Scientist: How can a nanobody hold a surface that mixes exposed hydrocarbon, backbone polar groups and charges of both signs? This site, on a GxxExxY protein from Gemmatimonas sp., spans helices, loops and a strand.

Target: MMDDSLTDGITADVVDASIQIHRDLGPGLLEWVYELPLKDEIERRGYVVERQKELPLTYRGRTLNHAFRMDLLVNGRILVEVKSSERPSRVHARELFTSLRIMRLPVGLVTNFGLDRMIDGSNRVTTQRFVP

Starting nanobody: QVQLQESGGGLVQPGGSLRLSCAASGTILSVRTVGWYRQAPGKERELVASIYGRNKTKYAESVEGRFTISRDNVKNTLYLQMNSLKPEDTAMYYCRDEVTDSWGQGTQVTVSS

The two are predicted to dock like this:
């Protein structure tokens, strides 16, 4: 069962951090340019962040070495994908949902720095109904 | 490794107060998302209070206004001040480090006349 008591607060801080980075750097830079500033800002807000972590795929109790590489992982449970695209963030949400389901993570965010307003670039994805 | 040890539980009358402590080693609480959970007999473990995002707090509705979570960064200790205790607060209380998913052994709080 997902721990909702903290997830809403943490995701709100991540969205606010992304808004700050977007304001500071402007849209349309390469995706990796946003990752380190975003990681740093999220850490300054009191969270543990892992960057570019390869996660093992687990199937039937086996750990498969072919790993997904995620952009940021906040507090070990919130996946943050960093995008810099003029396409709407909902286009990327399906891919993030698939990653969350496979990795058995309960919550993720698409943070798209390619749009004029970061609020339009944020999209929260959850897998609560499909996580055992 | 992370070790959490709760203390301060006990038997208390309705309307009374208790202060729970959680001493931590192997982690630094001031930079972690931490909280108190409780489990009453026959119930699921539920969040009581947490500190996240440095000093933001969240409380279960059933304890808001009566309980206060705090931490002492020098002593590396998490506290739960419980006032105006009710029989419904009777439970085993646990300290948790949310980042490592580490739990203490628990301390029993019993509110009974």
């Amino acid at each position: 069962m997902m721990d909702d008591s903290l997830t809403d607060g943490i995701t709100a801080d991540v969205v606010d951090a992304s808004i700050q980075i977007h304001r500071d750097l402007g849209p349309g830079l390469l995706e990796w340019v946003y990752e380190l500033p975003l990681k740093d800002e999220i850490e300054r807000r009191g969270y543990v962040v892992e960057r570019q972590k390869e996660l093992p795929l687990t199937y039937r109790g086996r750990t498969l070495n072919h790993a997904f590489r995620m952009d940021l992982l906040v507090n070990g449970r919130i996946l943050v994908e960093v995008k810099s695209s003029e396409r709407p963030s909902r286009v990327h949400a399906r891919e993030l949902f698939t990653s969350l389901r496979i990795m058995r993570l309960p919550v993720g965010l698409v943070t798209n720095f390619g749009l004029d307003r970061m609020i339009d670039g944020s999209n929260r994805v959850t897998t609560q109904r499909f996580v055992p | 490794q992370v070790q959490l040890q709760e203390s301060g539980g006990g038997l208390v009358q309705p309307g009374g107060s208790l202060r729970l402590s959680c001493a931590a080693s192997g982690t630094i609480l001031s930079v972690r998302t931490v909280g108190w959970y409780r489990q009453a007999p026959g119930k699921e473990r539920e969040l009581v209070a947490s500190i996240y995002g440095r000093n933001k707090t969240k409380y279960a509705e059933s304890v808001e206004g009566r309980f206060t979570i705090s931490r002492d960064n020098v002593k590396n200790t998490l506290y739960l001040q419980m006032n105006s205790l009710k029989p419904e607060d009777t439970a085993m209380y646990y300290c948790r480090d949310e980042v490592t998913d580490s739990w203490g052994q628990g301390t029993q709080v019993t509110v009974s006349s």

Colleague: It has to cover nonpolar patches while giving buried polar groups partners. The structures and binding effects here are inferred by computation, not observed. Numbering runs sequentially along each chain, without an antibody scheme.

Scientist: The starting design is our parent sequence, and substitutions are always in the binder. What do S50K, G53T and R54M do in CDR2?

Colleague: Predicted affinity decreases sharply, and no reliable pose emerges. In the parent, S50 grazes target L6, G53 hydrogen-bonds through its backbone to target Y47, and R54 bonds to the backbone of target R44 and R45. Methionine cannot replace arginine's side-chain donors, though any of the substitutions could be responsible.

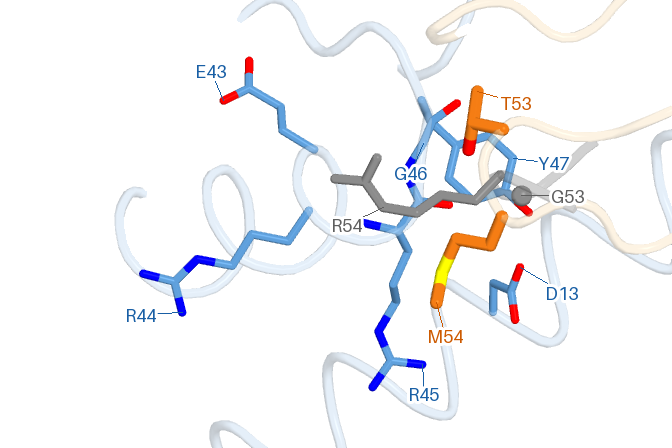
R54M and G53T overlaid on the parent pose near target R44, R45 and Y47, with old side chains gray, new ones orange and target residues blue. Dashes in these pictures mark polar contacts in a single prediction; a bond that most other predictions lack is treated as absent in the text.

Scientist: What about V31F and T33S in CDR1?

Colleague: That variant is predicted to bind far worse, with uncertain placement. V31 only brushes target G46, while T33 rests against target L6 and hydrogen-bonds to N75. Serine keeps the hydroxyl but loses a methyl; phenylalanine adds bulk. Either might disturb the fit.

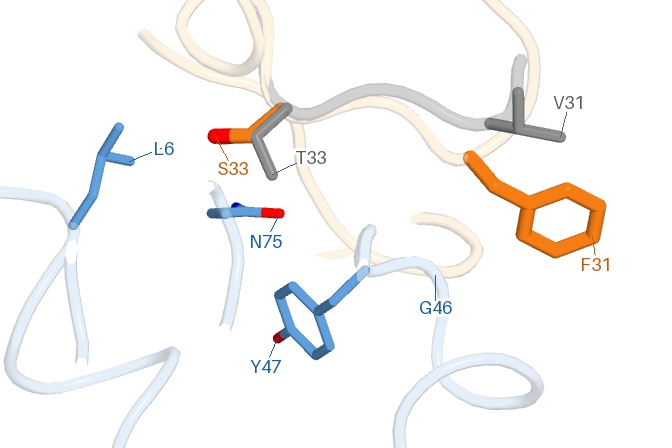
T33S and V31F overlaid on the parent pose near target L6, G46 and N75.

Scientist: The next round combines S50A, Y52N and G53W with R96Q in CDR3.

Colleague: These are expected to reduce affinity greatly, and the pose is unresolved. Glutamine removes a positive charge near target R77, but the variant also loses the Y52 ring covering target L6 and G9, and may crowd the backbone bond at binder 53.

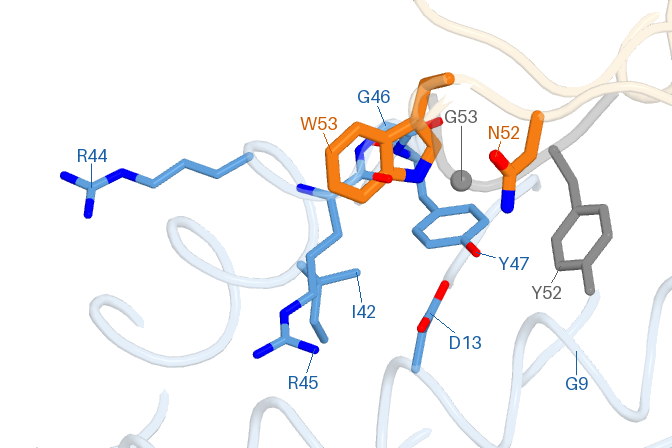
G53W and Y52N overlaid on the parent pose near target G9, R45 and Y47.

Scientist: And G53Y, K58R and E98G?

Colleague: Predicted affinity falls steeply, with no dependable pose. K58 lies against target S5. E98, in CDR3, touches target L6 and holds R77 through a backbone hydrogen bond and a salt bridge. Glycine cannot make that bridge, although the other substitutions may also contribute.

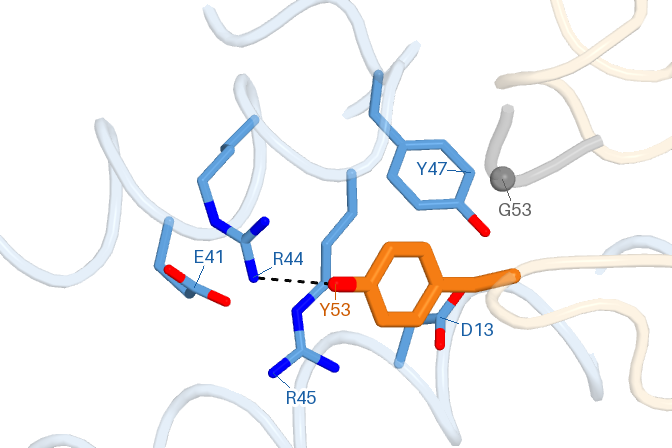
G53Y near target D13, R44, R45 and Y47.

Scientist: How do T33A, K56R and E98Y fare?

Colleague: Predicted binding is much worse, and the arrangement is uncertain. Arginine could in principle preserve the salt bridge from CDR2's K56 to target D13. The others remove the hydroxyl facing target N75 and the charge facing R77, which seem likelier causes.

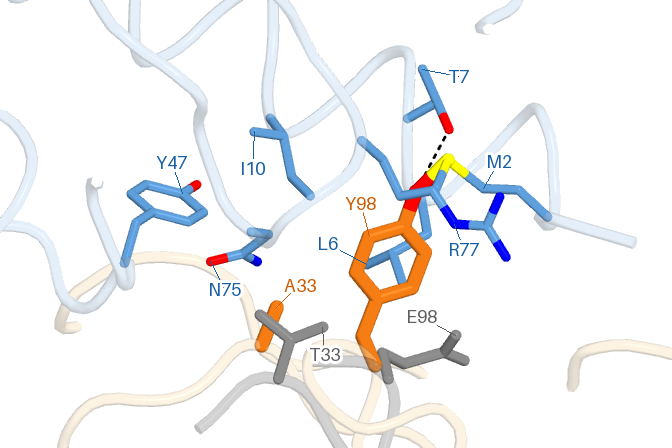
E98Y and T33A near target L6, N75 and R77.

Scientist: What happens with R32K and Y52F?

Colleague: Predicted affinity is about unchanged, so the parent stays. In CDR1, lysine makes fainter contact with target V48 than arginine does. Phenylalanine still covers target L6 and G9 and also reaches I10. A loss and a gain might cancel, or both may be unimportant.

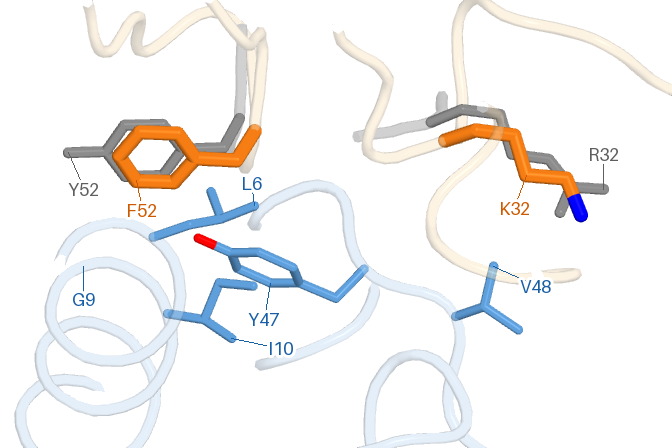
Y52F and R32K near target L6, G9, I10 and V48.

Scientist: Then R32N, S50T, K58G and V99D?

Colleague: A large decrease in affinity is predicted, without a credible pose. R32 and CDR3's V99 both lean on target V48, and V99 also meets N75. Putting a carboxylate against valine is plausibly costly, as is losing K58's contact with target S5.

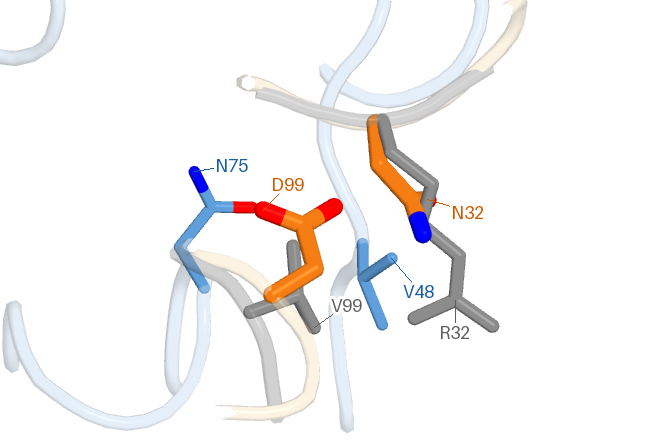
V99D and R32N overlaid on the parent pose near target V48 and N75.

Scientist: What about E98D, V99A and D101G, all in CDR3?

Colleague: Predicted affinity increases, and this becomes the parent sequence. The shorter D98 gives up contact with target L6 and the backbone bond to R77, but keeps the salt bridge, lies against R77 and gains a hydrogen bond to N75. A99 retains target V48 while losing N75, and position 101 has no lasting contact either way. The rearranged polar contacts may help, but no substitution is isolated.

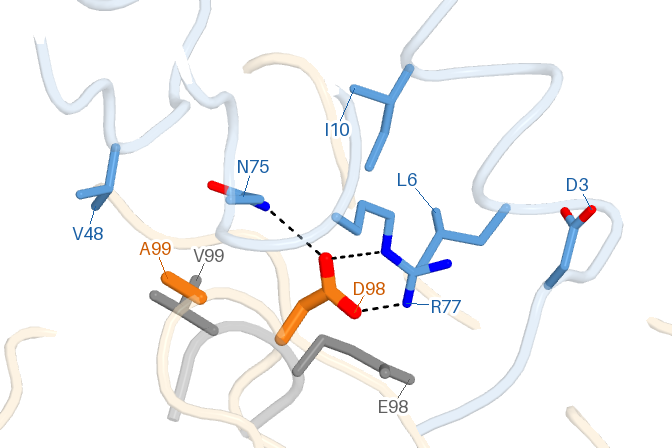
E98D and V99A near target L6, V48, N75 and R77.

Scientist: On that parent, what do V31S and Y52F do?

Colleague: They are expected to enhance affinity, and both carry forward. S31 lightly touches target Y47 as well as G46, and F52 covers L6 and G9 as tyrosine does. Such small contact changes hardly explain the gain.

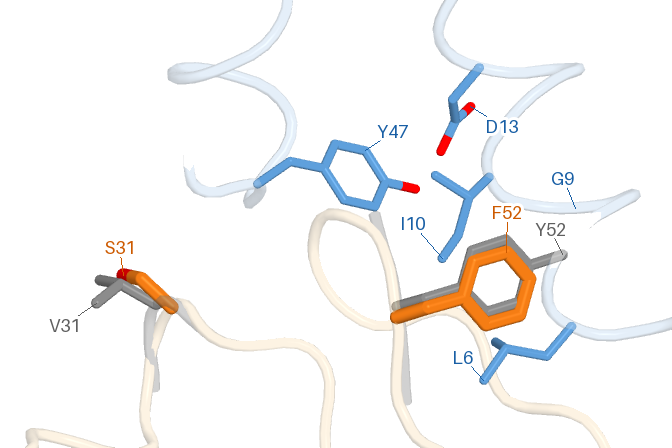
Y52F and V31S near target L6, G9 and Y47.

Scientist: And R32L with G53A?

Colleague: The pair is predicted to bind far worse, with no settled pose. R32 only skims target G46 and V48 in this parent, whereas G53 maintains its backbone bond to Y47. Even a methyl might crowd that approach or disfavor the loop's shape, though leucine could share the blame.

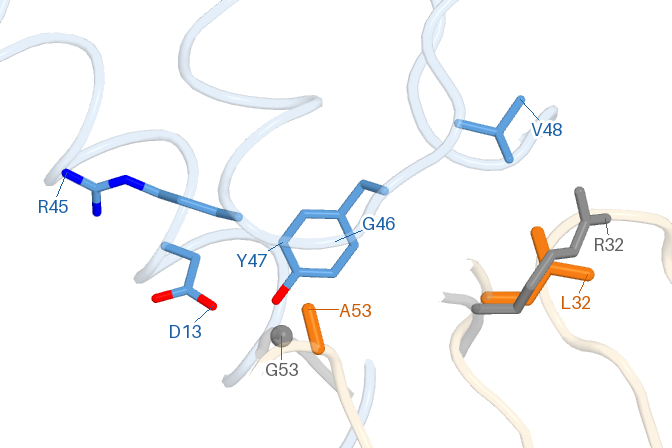
G53A and R32L overlaid on the parent pose near target G46, Y47 and V48.

Scientist: This round has S50K, R96Y, D98Y and A99T.

Colleague: Predicted affinity drops heavily, and placement is unreliable. S50 now sits against target L6, R96 grazes M2, and A99 meets V48 and N75. Larger residues may not fit there, and tyrosine lacks the charge D98 offers target R77.

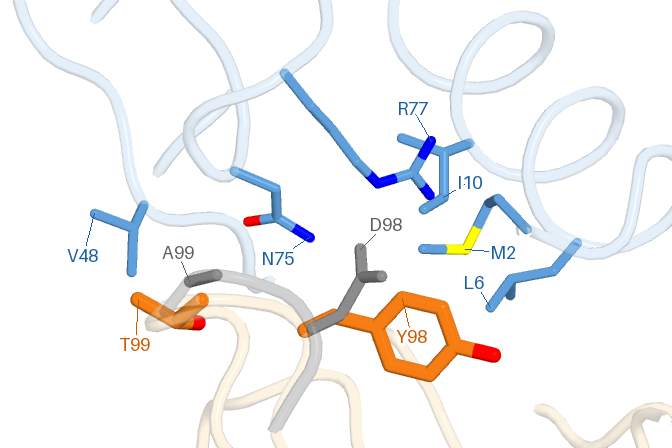
D98Y and A99T overlaid on the parent pose near target V48, N75 and R77.

Scientist: What follows from F52N and R96K?

Colleague: They are expected to reduce affinity severely, leaving no trustworthy pose. Lysine preserves the charge at a position only lightly touching target M2. Replacing the ring over target L6 and G9 with a small polar amide seems the likelier cause.

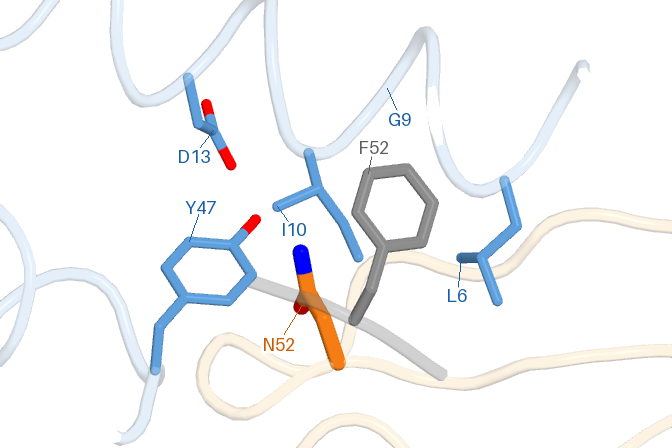
F52N overlaid on the parent pose near target L6, G9 and I10.

Scientist: How about S31V, R32N, S50N and F52L?

Colleague: The design is predicted to bind much worse, its pose undetermined. Leucine is nonpolar but lacks a flat face for target G9, and N50 puts an amide beside target L6. With the light CDR1 contacts changing too, the cause stays open.

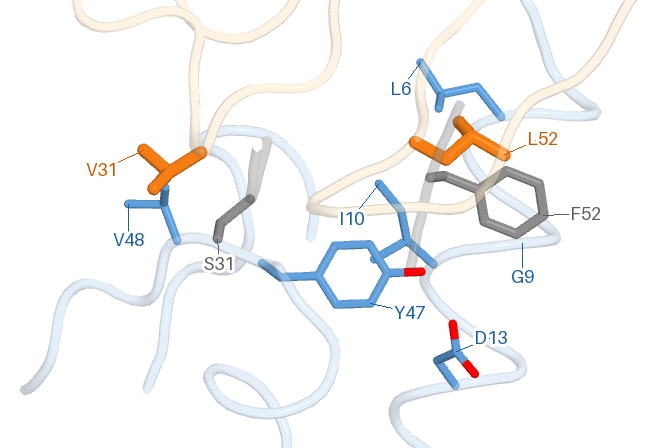
F52L and S31V near target L6, G9 and Y47.

Scientist: And S31D, G53T and A99P?

Colleague: Affinity is predicted to decrease greatly, with no convincing pose. Aspartate brings charge near target G46, threonine may obstruct the backbone bond to Y47, and proline constrains the loop beside V48 and N75.

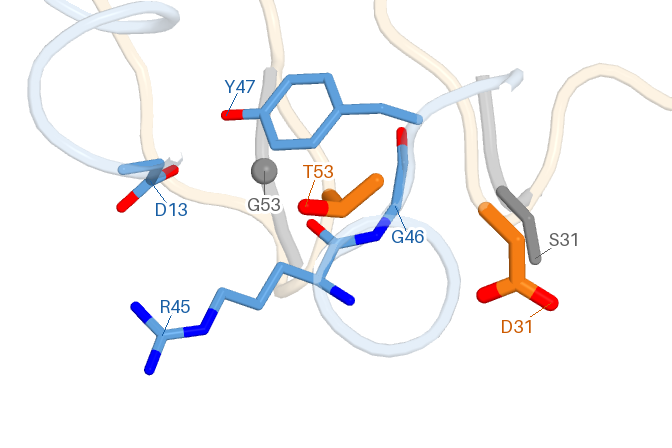
G53T and S31D overlaid on the parent pose near target G46 and Y47.

Scientist: What do L29I, F52Y, N55S and T100S do?

Colleague: This variant is predicted to bind better and becomes the parent sequence. Y52 covers target L6 and G9 just as F52 does, while positions 29, 55 and 100, one in each CDR, make no persistent contact. Binder framework R45 gains contact with target M1. A subtle repositioning is possible, but the contacts leave the gain largely unexplained.

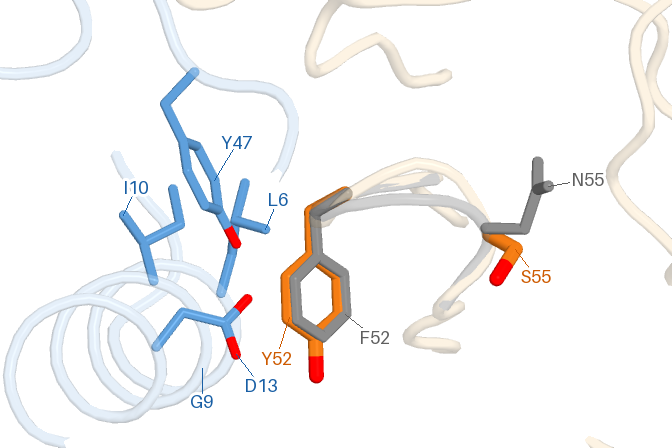
F52Y and N55S near target L6, G9 and D13.

Scientist: What about R32Y, R54K and D98L?

Colleague: Predicted affinity decreases sharply, and the pose is in doubt. R32 merely brushes target G46 and V48. R54 hydrogen-bonds to target R44's backbone and lies along R45 and G46, a geometry lysine may not reproduce. Leucine cannot replace D98's polar bonds to target N75 and R77.

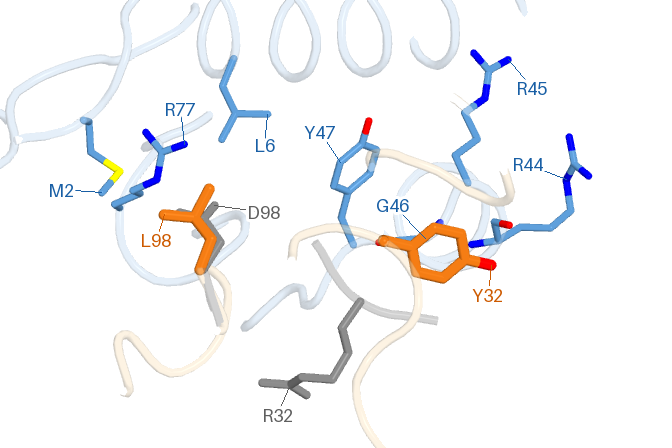
D98L and R32Y overlaid on the parent pose near target G46, Y47 and R77.

Scientist: Which design comes out best overall?

Colleague: The one carrying L29I, V31S, N55S, E98D, V99A, T100S and D101G. It is predicted to bind far better than the start, with moderate confidence in its interface.

Final nanobody: QVQLQESGGGLVQPGGSLRLSCAASGTIISSRTVGWYRQAPGKERELVASIYGRSKTKYAESVEGRFTISRDNVKNTLYLQMNSLKPEDTAMYYCRDDASGSWGQGTQVTVSS

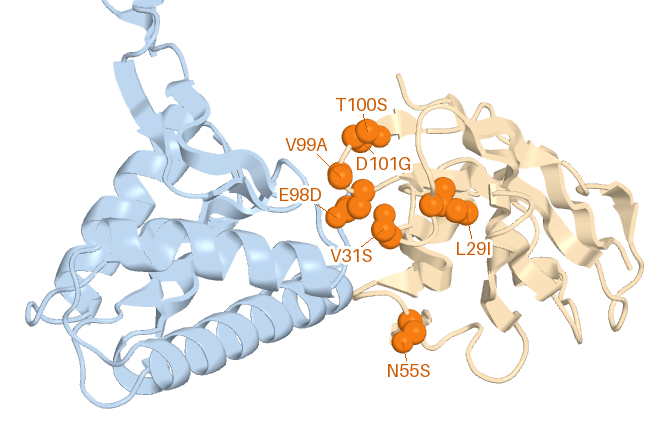
The final complex, with target pale blue, binder pale orange and side chains differing from the start as orange spheres.

Scientist: So what does this target want from a binder?

Colleague: The predictions favor an aromatic ring at binder 52, tyrosine or phenylalanine, over target L6 and G9, with S50 and T33 also meeting L6. They favor G53 and R54 along the target's 44–47 stretch, K56 opposite target D13, and K58 beside target S5. In CDR3, they favor aspartate at 98 for target N75 and R77, and a small nonpolar residue at 99 against target V48. Binder R45, L47, R96 and W103 add contacts at the target's N-terminus.

Because substitutions come in groups, these preferences are inferences. The predictions argue against any side chain at binder 53, removing the ring at 52 or the negative charge at 98, and putting lysine at 50 or aspartate at 99.